# Changing a nanobody against a PepSY domain-containing protein

The target is a PepSY domain-containing protein from Rhodospirillales: MHRRLLLAGLMLALPARAQPLLPLPEAVRRVEARYLGRMIEAEVVPGRYHEMTPVVYELRWLTPRGDVLRIRVSAVDGALLDVNGQGMLEARRP

The starting nanobody is: QVQLVESGGGLVQAGGSLRLSCAASGYTSGISNMGWYRQAPGKERELVAGITISGSIPYYADSVKGRFTISRDNAKNTVYLQMNSLKPEDTAVYYCAARVEGEISKVYWGQGTQVTVSS

Here is the predicted structure of the unmutated complex.
């Protein structure tokens, strides 16, 4: 599967003046607080114009039902920006 | 409903400075971050600067780094954008934006304040 080294490579390439990123494990914990399942893939991508962040973790999230969600989390502050995919409502923690 | 009110826009000469402010009200949950976007005529709205409320961590578009500074006051419900070394390319309507904790995919917008930088 497409394991992304973009996160590690991007962080190694960032200049000392670049915005520090929230560690990926912390972003994952933010998702786990709201959704059942586990991360199976992560990618570092630019934020969309309406997401209020320059950098986003785009996660592939495997639910207990076997659905794969796309979850976008701000790499600056851990805000959950978008959740999309079949089974997203069923995977939501109450 | 969350309401955002911008102020501080106006006309300024190139090389000059302006300070924008944005006051937030009407929220029932905490604001997770606030920031500024701008939109020039015929262009898409673009992120200028933002700040996390809990950590006070600022972030900037490359085009404004070193010239603009975002900050917040101690009450955590007002943010400021200090704009220095203004250029004609900074001319736009500036919009305050905010996200609320726990509200996924929701951004609240102000009505905008015009900034015009003459050469």
């Amino acid at each position: 599967m497409h394991r992304r080294l973009l996160l590690a490579g991007l962080m190694l390439a960032l200049p000392a003046r670049a915005q520090p990123l929230l560690p990926l494990p912390e972003a994952v914990r933010r998702v786990e607080a709201r959704y059942l399942g586990r991360m199976i893939e992560a990618e570092v991508v630019p934020g969309r114009y309406h997401e209020m962040t320059p950098v986003v973790y785009e996660l592939r999230w495997l639910t207990p039902r076997g659905d794969v969600l796309r979850i976008r989390v701000s790499a600056v502050d851990g805000a959950l920006l978008d959740v999309n995919g079949q089974g997203m409502l069923e995977a939501r923690r109450p | 409903q969350v309401q955002l009110v911008e102020s501080g826009g106006g006309l300024v000469q190139a090389g000059g400075s302006l300070r924008l402010s944005c006051a937030a009200s009407g929220y029932t949950s905490g604001i997770s971050n606030m920031g500024w976007y701008r939109q020039a005529p015929g262009k898409e709205r673009e992120l200028v600067a933002g700040i996390t409320i809990s950590g006070s961590i600022p972030y900037y578009a490359d085009s404004v780094k070193g010239r603009f500074t975002i900050s917040r006051d101690n009450a955590k419900n007002t943010v400021y954008l200090q704009m220095n070394s203004l250029k004609p390319e900074d001319t736009a309507v500036y919009y305050c934006a905010a996200r609320v904790e726990g509200e996924i995919s929701k951004v609240y917008w102000g009505q905008g304040t015009q900034v015009t930088v003459s050469s």

Binder Y37, L47, Y59, A97, R99 and V107 initially gather around M52 in a target loop, while CDR3 reaches target L80, L81 and D82. Numbering runs sequentially along each chain, without an antibody scheme.

All structures and binding effects here are computed, not measured. Each candidate is built on and compared with the template, the best design so far.

## N33→V + E103→W

Should I worry that N33→V + E103→W might wreck binding? No, it is predicted to enhance it, and this candidate becomes the template.

In CDR1, valine rests against target M52, which asparagine only grazed. In CDR3, glutamate had no steady partner, whereas tryptophan lies against target R34, Y35 and R92 and hydrogen-bonds to the first two. Aromatic rings suit arginine and tyrosine neighbours. Binder R99 also gains a salt bridge to target D77, so the credit is hard to divide.

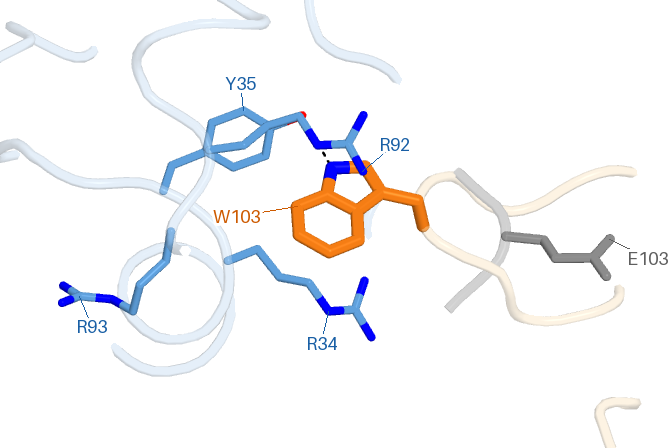
E103→W beside target R34, Y35 and R92, with the old side chain gray, the new one orange and target residues blue. The close-ups each come from a single predicted structure, whose polar contacts are dashed; the text follows the consensus of the predictions, so the two can differ.

## R99→P + E101→T

Would R99→P + E101→T in CDR3 be a step backward? Yes, predicted binding worsens sharply, leaving no reliable pose.

Binder R99 hydrogen-bonded to the backbone of target E51 and M52 and paired with D77. Proline can do neither, and it constrains the loop. Binder E101 only brushed target A79, making the arginine the likelier loss.

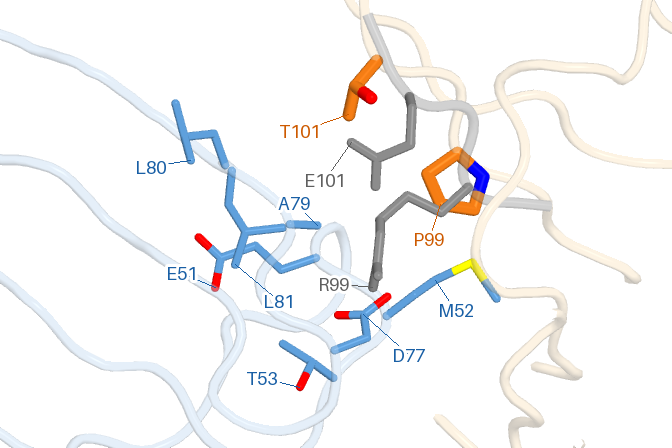
R99→P + E101→T laid onto the template's pose, near target E51, M52 and D77.

## S105→W + V107→A

Would S105→W + V107→A leave the nanobody binding any differently? Yes, more weakly, according to the prediction.

Tryptophan reaches target H50, E51 and L81 but gives up serine's hydrogen bonds to L80, and binder I104 loses its packing. Alanine hardly reaches target M52, which valine covered. The new bulk may displace CDR3.

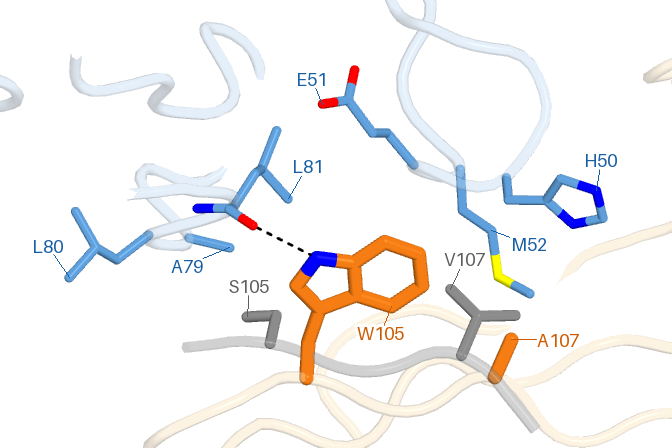
S105→W + V107→A near target H50, E51, M52, L80 and L81.

## G102→R + I104→T

Is G102→R + I104→T likely to hurt the interaction? No, the modelled interaction stays about the same, and the template is kept.

Arginine loses glycine's backbone hydrogen bond to target R34, and the smaller, polar threonine loosens isoleucine's hold on target L81, D82 and V83. New contacts from binder E101 to target A79 and L80 may compensate.

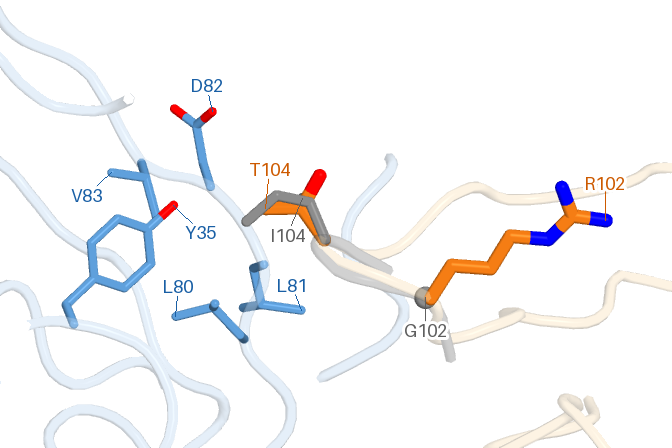
G102→R + I104→T near target Y35, L81, D82 and V83.

## G35→V + A97→F

Would you expect G35→V + A97→F to help engage the target? No, it is predicted to hinder engagement severely, and no convincing pose emerges.

Binder G35, in CDR1, and A97, in CDR3, both border target M52. Enlarging them probably fills the space the methionine needs.

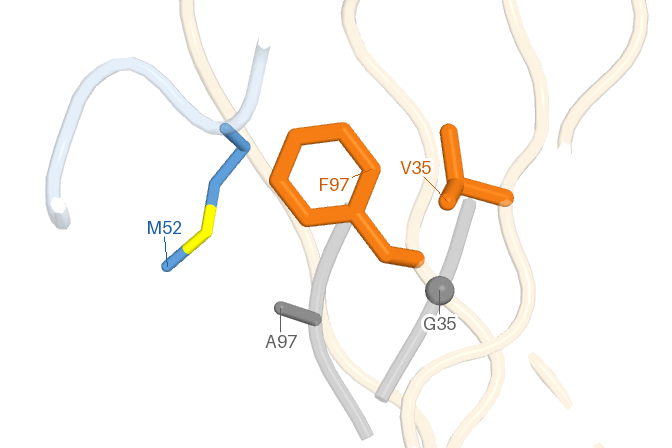
G35→V + A97→F around target M52.

## Y59→A + R99→K

Is there reason to fear that Y59→A + R99→K spoils binding? Yes, predicted binding is far worse, with no dependable pose.

Alanine removes a CDR2 ring that touched target Q19, M52, T53 and P54. Lysine keeps the positive charge but lacks arginine's branched array of hydrogen-bond donors. Either loss could be responsible.

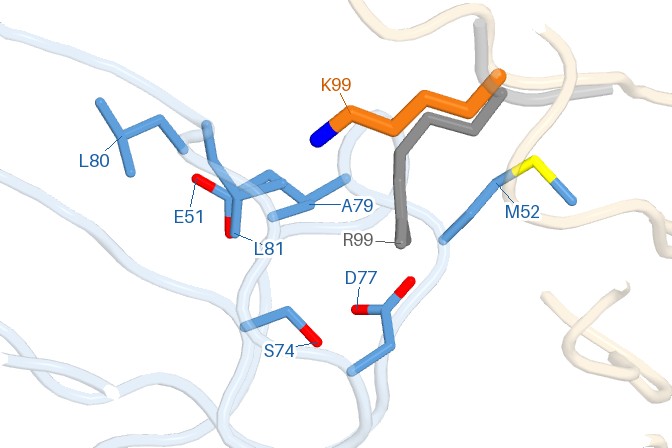
R99→K laid onto the template's pose, near target E51, M52 and D77.

## T52→V + S105→A

Would T52→V + S105→A set this binder back? No, it is a predicted step forward and becomes the template.

Valine, like threonine, only skims target V76 and D77. Alanine keeps the backbone-to-backbone hydrogen bond with target L80, so serine's hydroxyl appears dispensable. Binder I57 now meets target Q19, and I104 trades target D82 for L80. Shedding hydroxyls may suit these partly nonpolar surroundings, though neither change is tested alone.

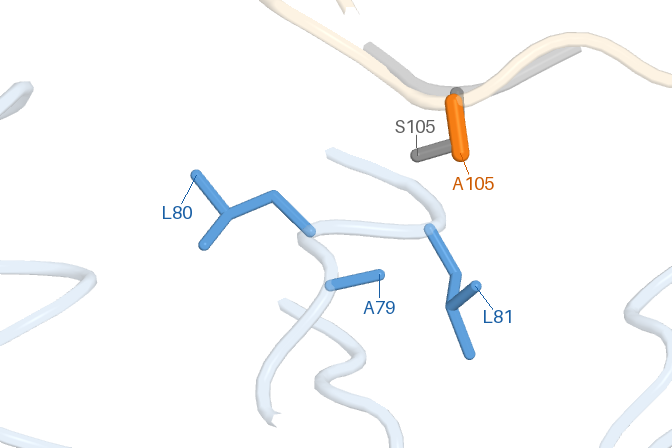
S105→A beside target A79, L80 and L81.

## A105→L + V107→T

Does A105→L + V107→T alter how well the nanobody binds? Yes, it is expected to bind more weakly.

Leucine touches target E51 and L81 but forfeits the backbone bond to L80. Threonine stays against target M52 and adds a hydrogen bond to the H50 backbone. Binder W103, however, loses both its hydrogen bonds, suggesting that CDR3 shifts.

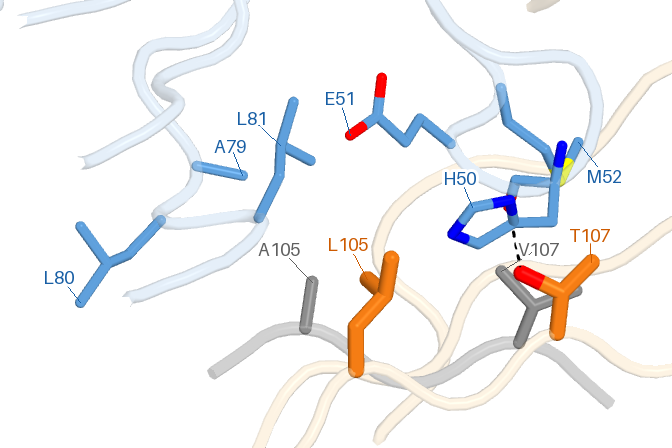
A105→L + V107→T near target H50, E51, M52, L80 and L81.

## A105→L

Could you tell me whether A105→L alone hurts the interaction? Yes, the prediction says it does.

Again, leucine meets target L81 at the cost of the L80 backbone bond. Binder I104 slips off both target leucines, and binder E101 approaches the like-charged target D77. A small side chain seems to seat the loop better.

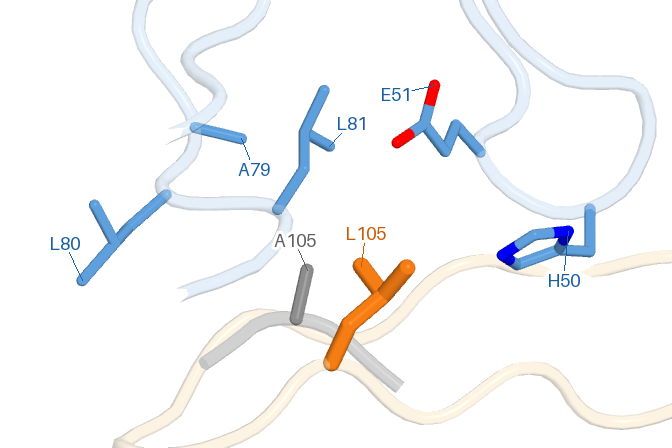
A105→L near target E51, L80 and L81.

## V33→N + V52→A

Should V33→N + V52→A help the binder engage? No, modelled engagement suffers.

Polar asparagine gives up valine's packing on target M52, and alanine loses even the faint contact with target V76 and D77. Both changes remove nonpolar surface, which plausibly explains the decline.

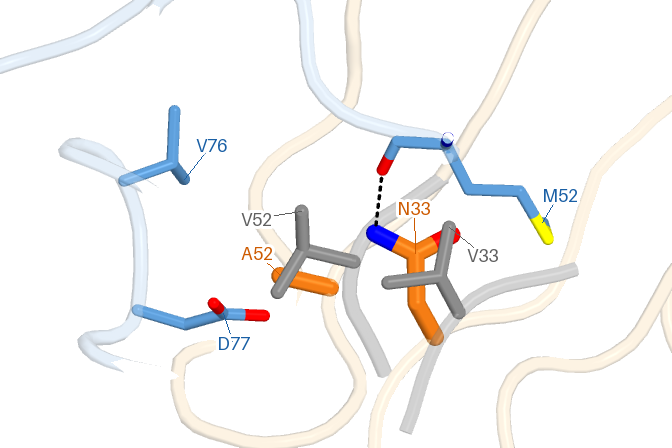
V33→N + V52→A near target M52, V76 and D77.

## Y59→A + G102→S

Should I be concerned about Y59→A + G102→S? Yes, binding is predicted to worsen.

Tyrosine leaned on target P54 and hydrogen-bonded to the M52 backbone, while alanine has no lasting contact. Serine, like glycine, scarcely meets target R34, so the missing tyrosine is the likelier cause.

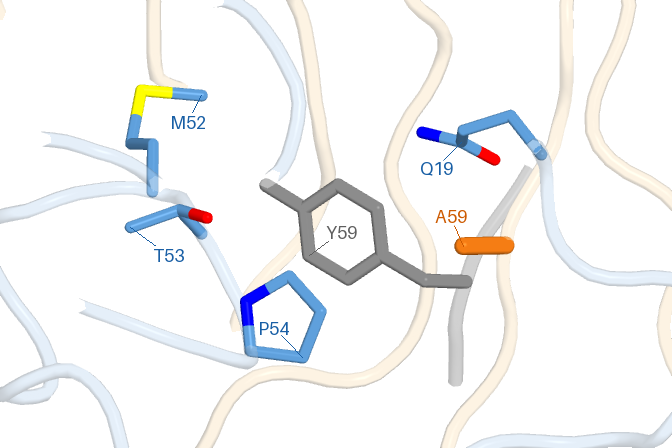
Y59→A near target Q19, M52, T53 and P54.

## G102→H

Would G102→H be a step backward? No, in the prediction it is more like standing still, and the template stays.

Histidine merely brushes target R34, as glycine did. This position appears to lie at the rim, with room to spare.

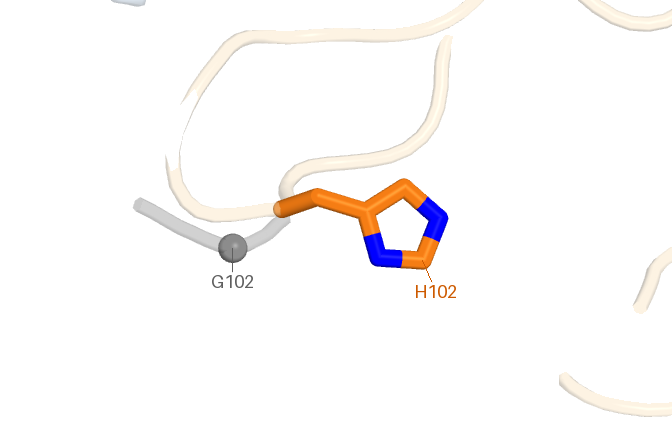
G102→H, with no target residue close enough to be drawn.

## V33→N + W103→E

Would restoring the starting residues with V33→N + W103→E make any difference? Yes, predicted binding is much weaker.

Asparagine hydrogen-bonds to target D77 instead of packing on M52. Glutamate abandons target R34, Y35 and R92, despite a charge that might attract arginines. The earlier candidate with N33 fell less far, which points toward tryptophan without isolating it.

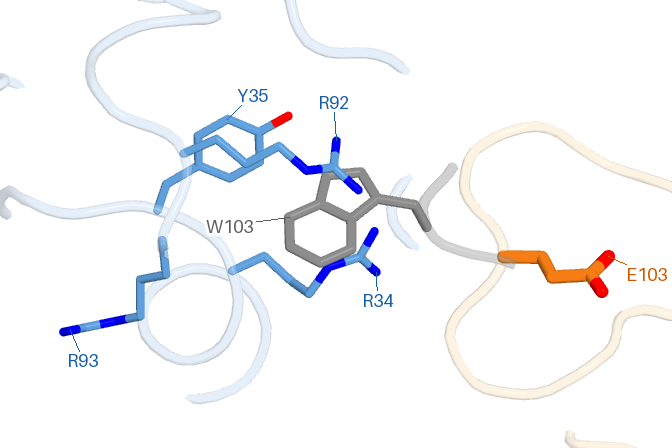
W103→E near target R34, Y35 and R92.

## V33→F + I104→G

Is V33→F + I104→G likely to harm the interaction? Yes, the predicted harm is large, and no trustworthy pose remains.

Phenylalanine adds bulk where valine met target M52. Glycine removes the side chain resting on target L80, L81 and V83, and may also make CDR3 too flexible.

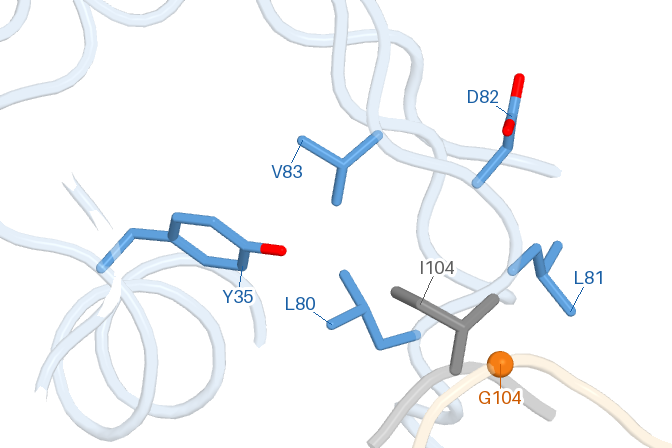
I104→G near target L80, L81 and V83.

## R99→L + A105→F

Would you expect R99→L + A105→F to aid engagement? No, it is predicted to hinder it.

Leucine loses arginine's hydrogen bonds and its salt bridge to target D77. Phenylalanine touches target A79 and keeps the L80 backbone bond, so bulk here need not break that bond. The lost polar contacts are the more evident cost.

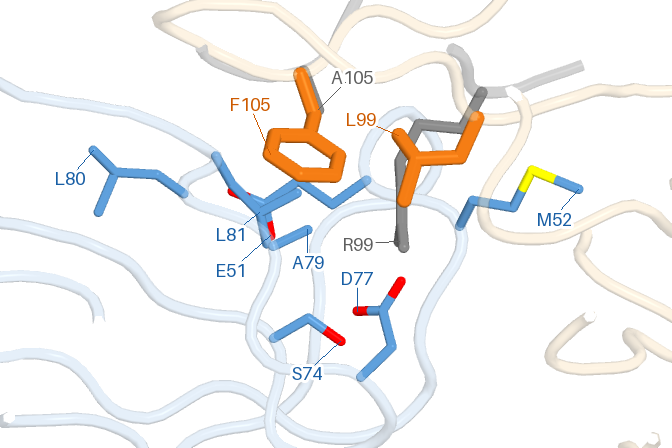
R99→L + A105→F near target M52, D77, A79 and L80.

## V33→F

Need I worry about V33→F alone? Yes, modelled binding declines.

The ring still contacts target M52, but binder Y59 loses its hydrogen bond there and binder R99 leaves target L81. Phenylalanine may crowd its neighbours. The milder drop suggests that I104→G contributed to the earlier pair's collapse.

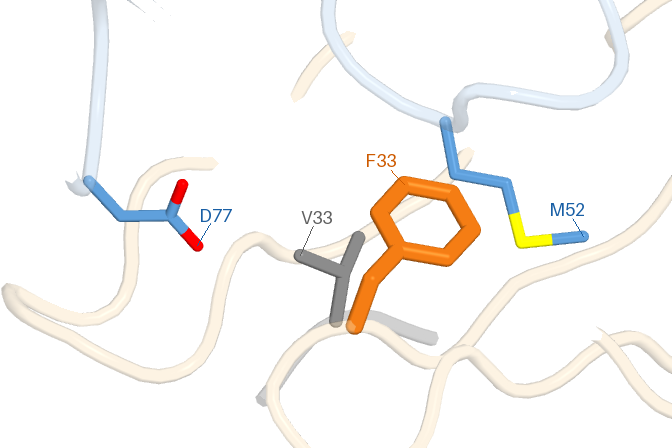
V33→F beside target M52 and D77.

## P58→H + Y59→M

Does P58→H + Y59→M in CDR2 lose ground? No, predicted binding holds about level, so the template is unchanged.

Hydrogen bonds from binder 58 to target Q19 and binder 59 to target M52 disappear, yet methionine lies against Q19 and P54. Set beside the alanine results, this suggests that packing matters more at 59 than tyrosine's hydrogen bond.

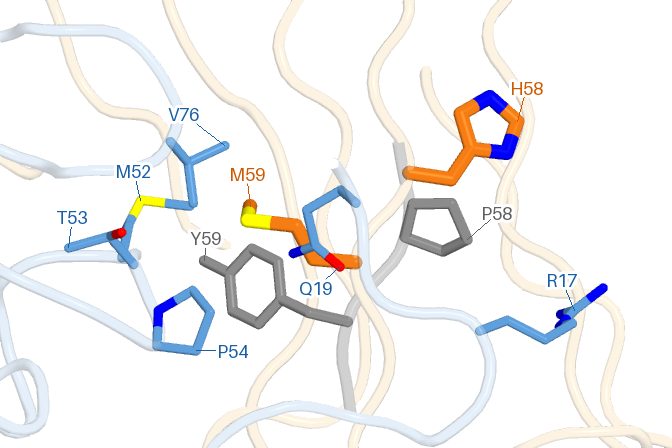
P58→H + Y59→M near target Q19, M52 and P54.

## G35→T

Would G35→T change how the nanobody binds? Yes, it is predicted to bind far more weakly.

Both residues make only slight contact with target M52, so the contacts do not explain the drop. Together with the valine result, it suggests there is little room for a branched side chain.

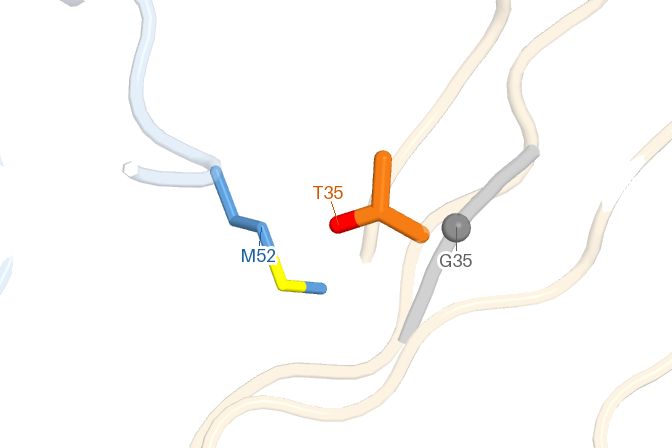
G35→T beside target M52.

## G55→N

Is G55→N in CDR2 likely to hurt the interaction? No, it is predicted to help, and this candidate becomes the template.

Glycine had no steady contact, and asparagine only skirts target Q19 and P20. Nearby binder I57, however, gains a backbone hydrogen bond to Q19 and packs against P20. The benefit may be indirect, through the loop's shape.

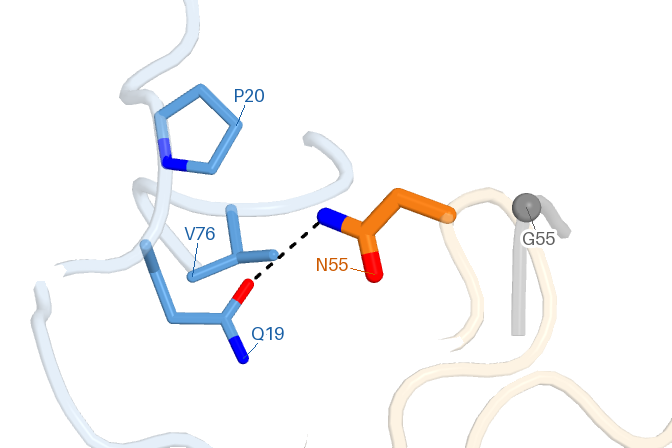
G55→N near target Q19, P20 and V76.

## What this target wants from a binder

The best design carries N33→V + T52→V + G55→N + E103→W + S105→A. It has a confidently modelled interface and is predicted to bind far better than the start.

Its sequence is: QVQLVESGGGLVQAGGSLRLSCAASGYTSGISVMGWYRQAPGKERELVAGIVISNSIPYYADSVKGRFTISRDNAKNTVYLQMNSLKPEDTAVYYCAARVEGWIAKVYWGQGTQVTVSS

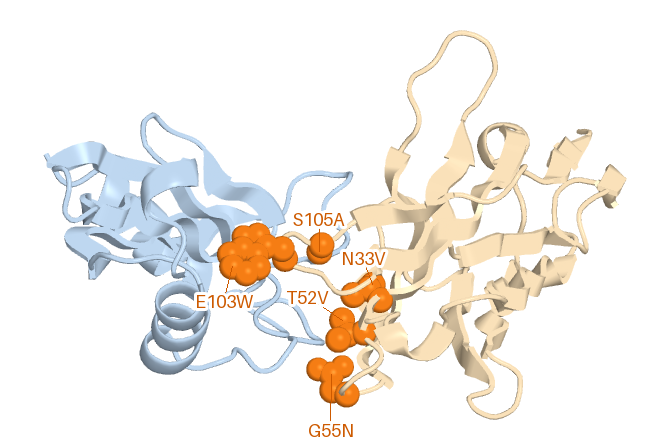
The final complex, with the target pale blue, the binder pale orange and side chains that differ from the start as orange spheres.

The predictions favor a snug, largely nonpolar cradle for target M52, formed by binder V33, Y37, A97 and V107, with glycine at 35. Binder R99 supplies hydrogen bonds and a positive charge for target D77.

Elsewhere in CDR3, they favor tryptophan at 103 against target R34, Y35 and R92, a side chain such as isoleucine at 104, and small alanine at 105 alongside target L80. In CDR2, they favor V52 by target V76, N55 with I57 by target Q19 and P20, and a sizeable residue at 59 against target P54. Binder position 102 appears tolerant.

They argue against bulk at binder 33, 35 and 105. On the evidence of paired changes only, they also discourage enlarging A97, replacing R99 or W103, and stripping the side chains from 59 or 104.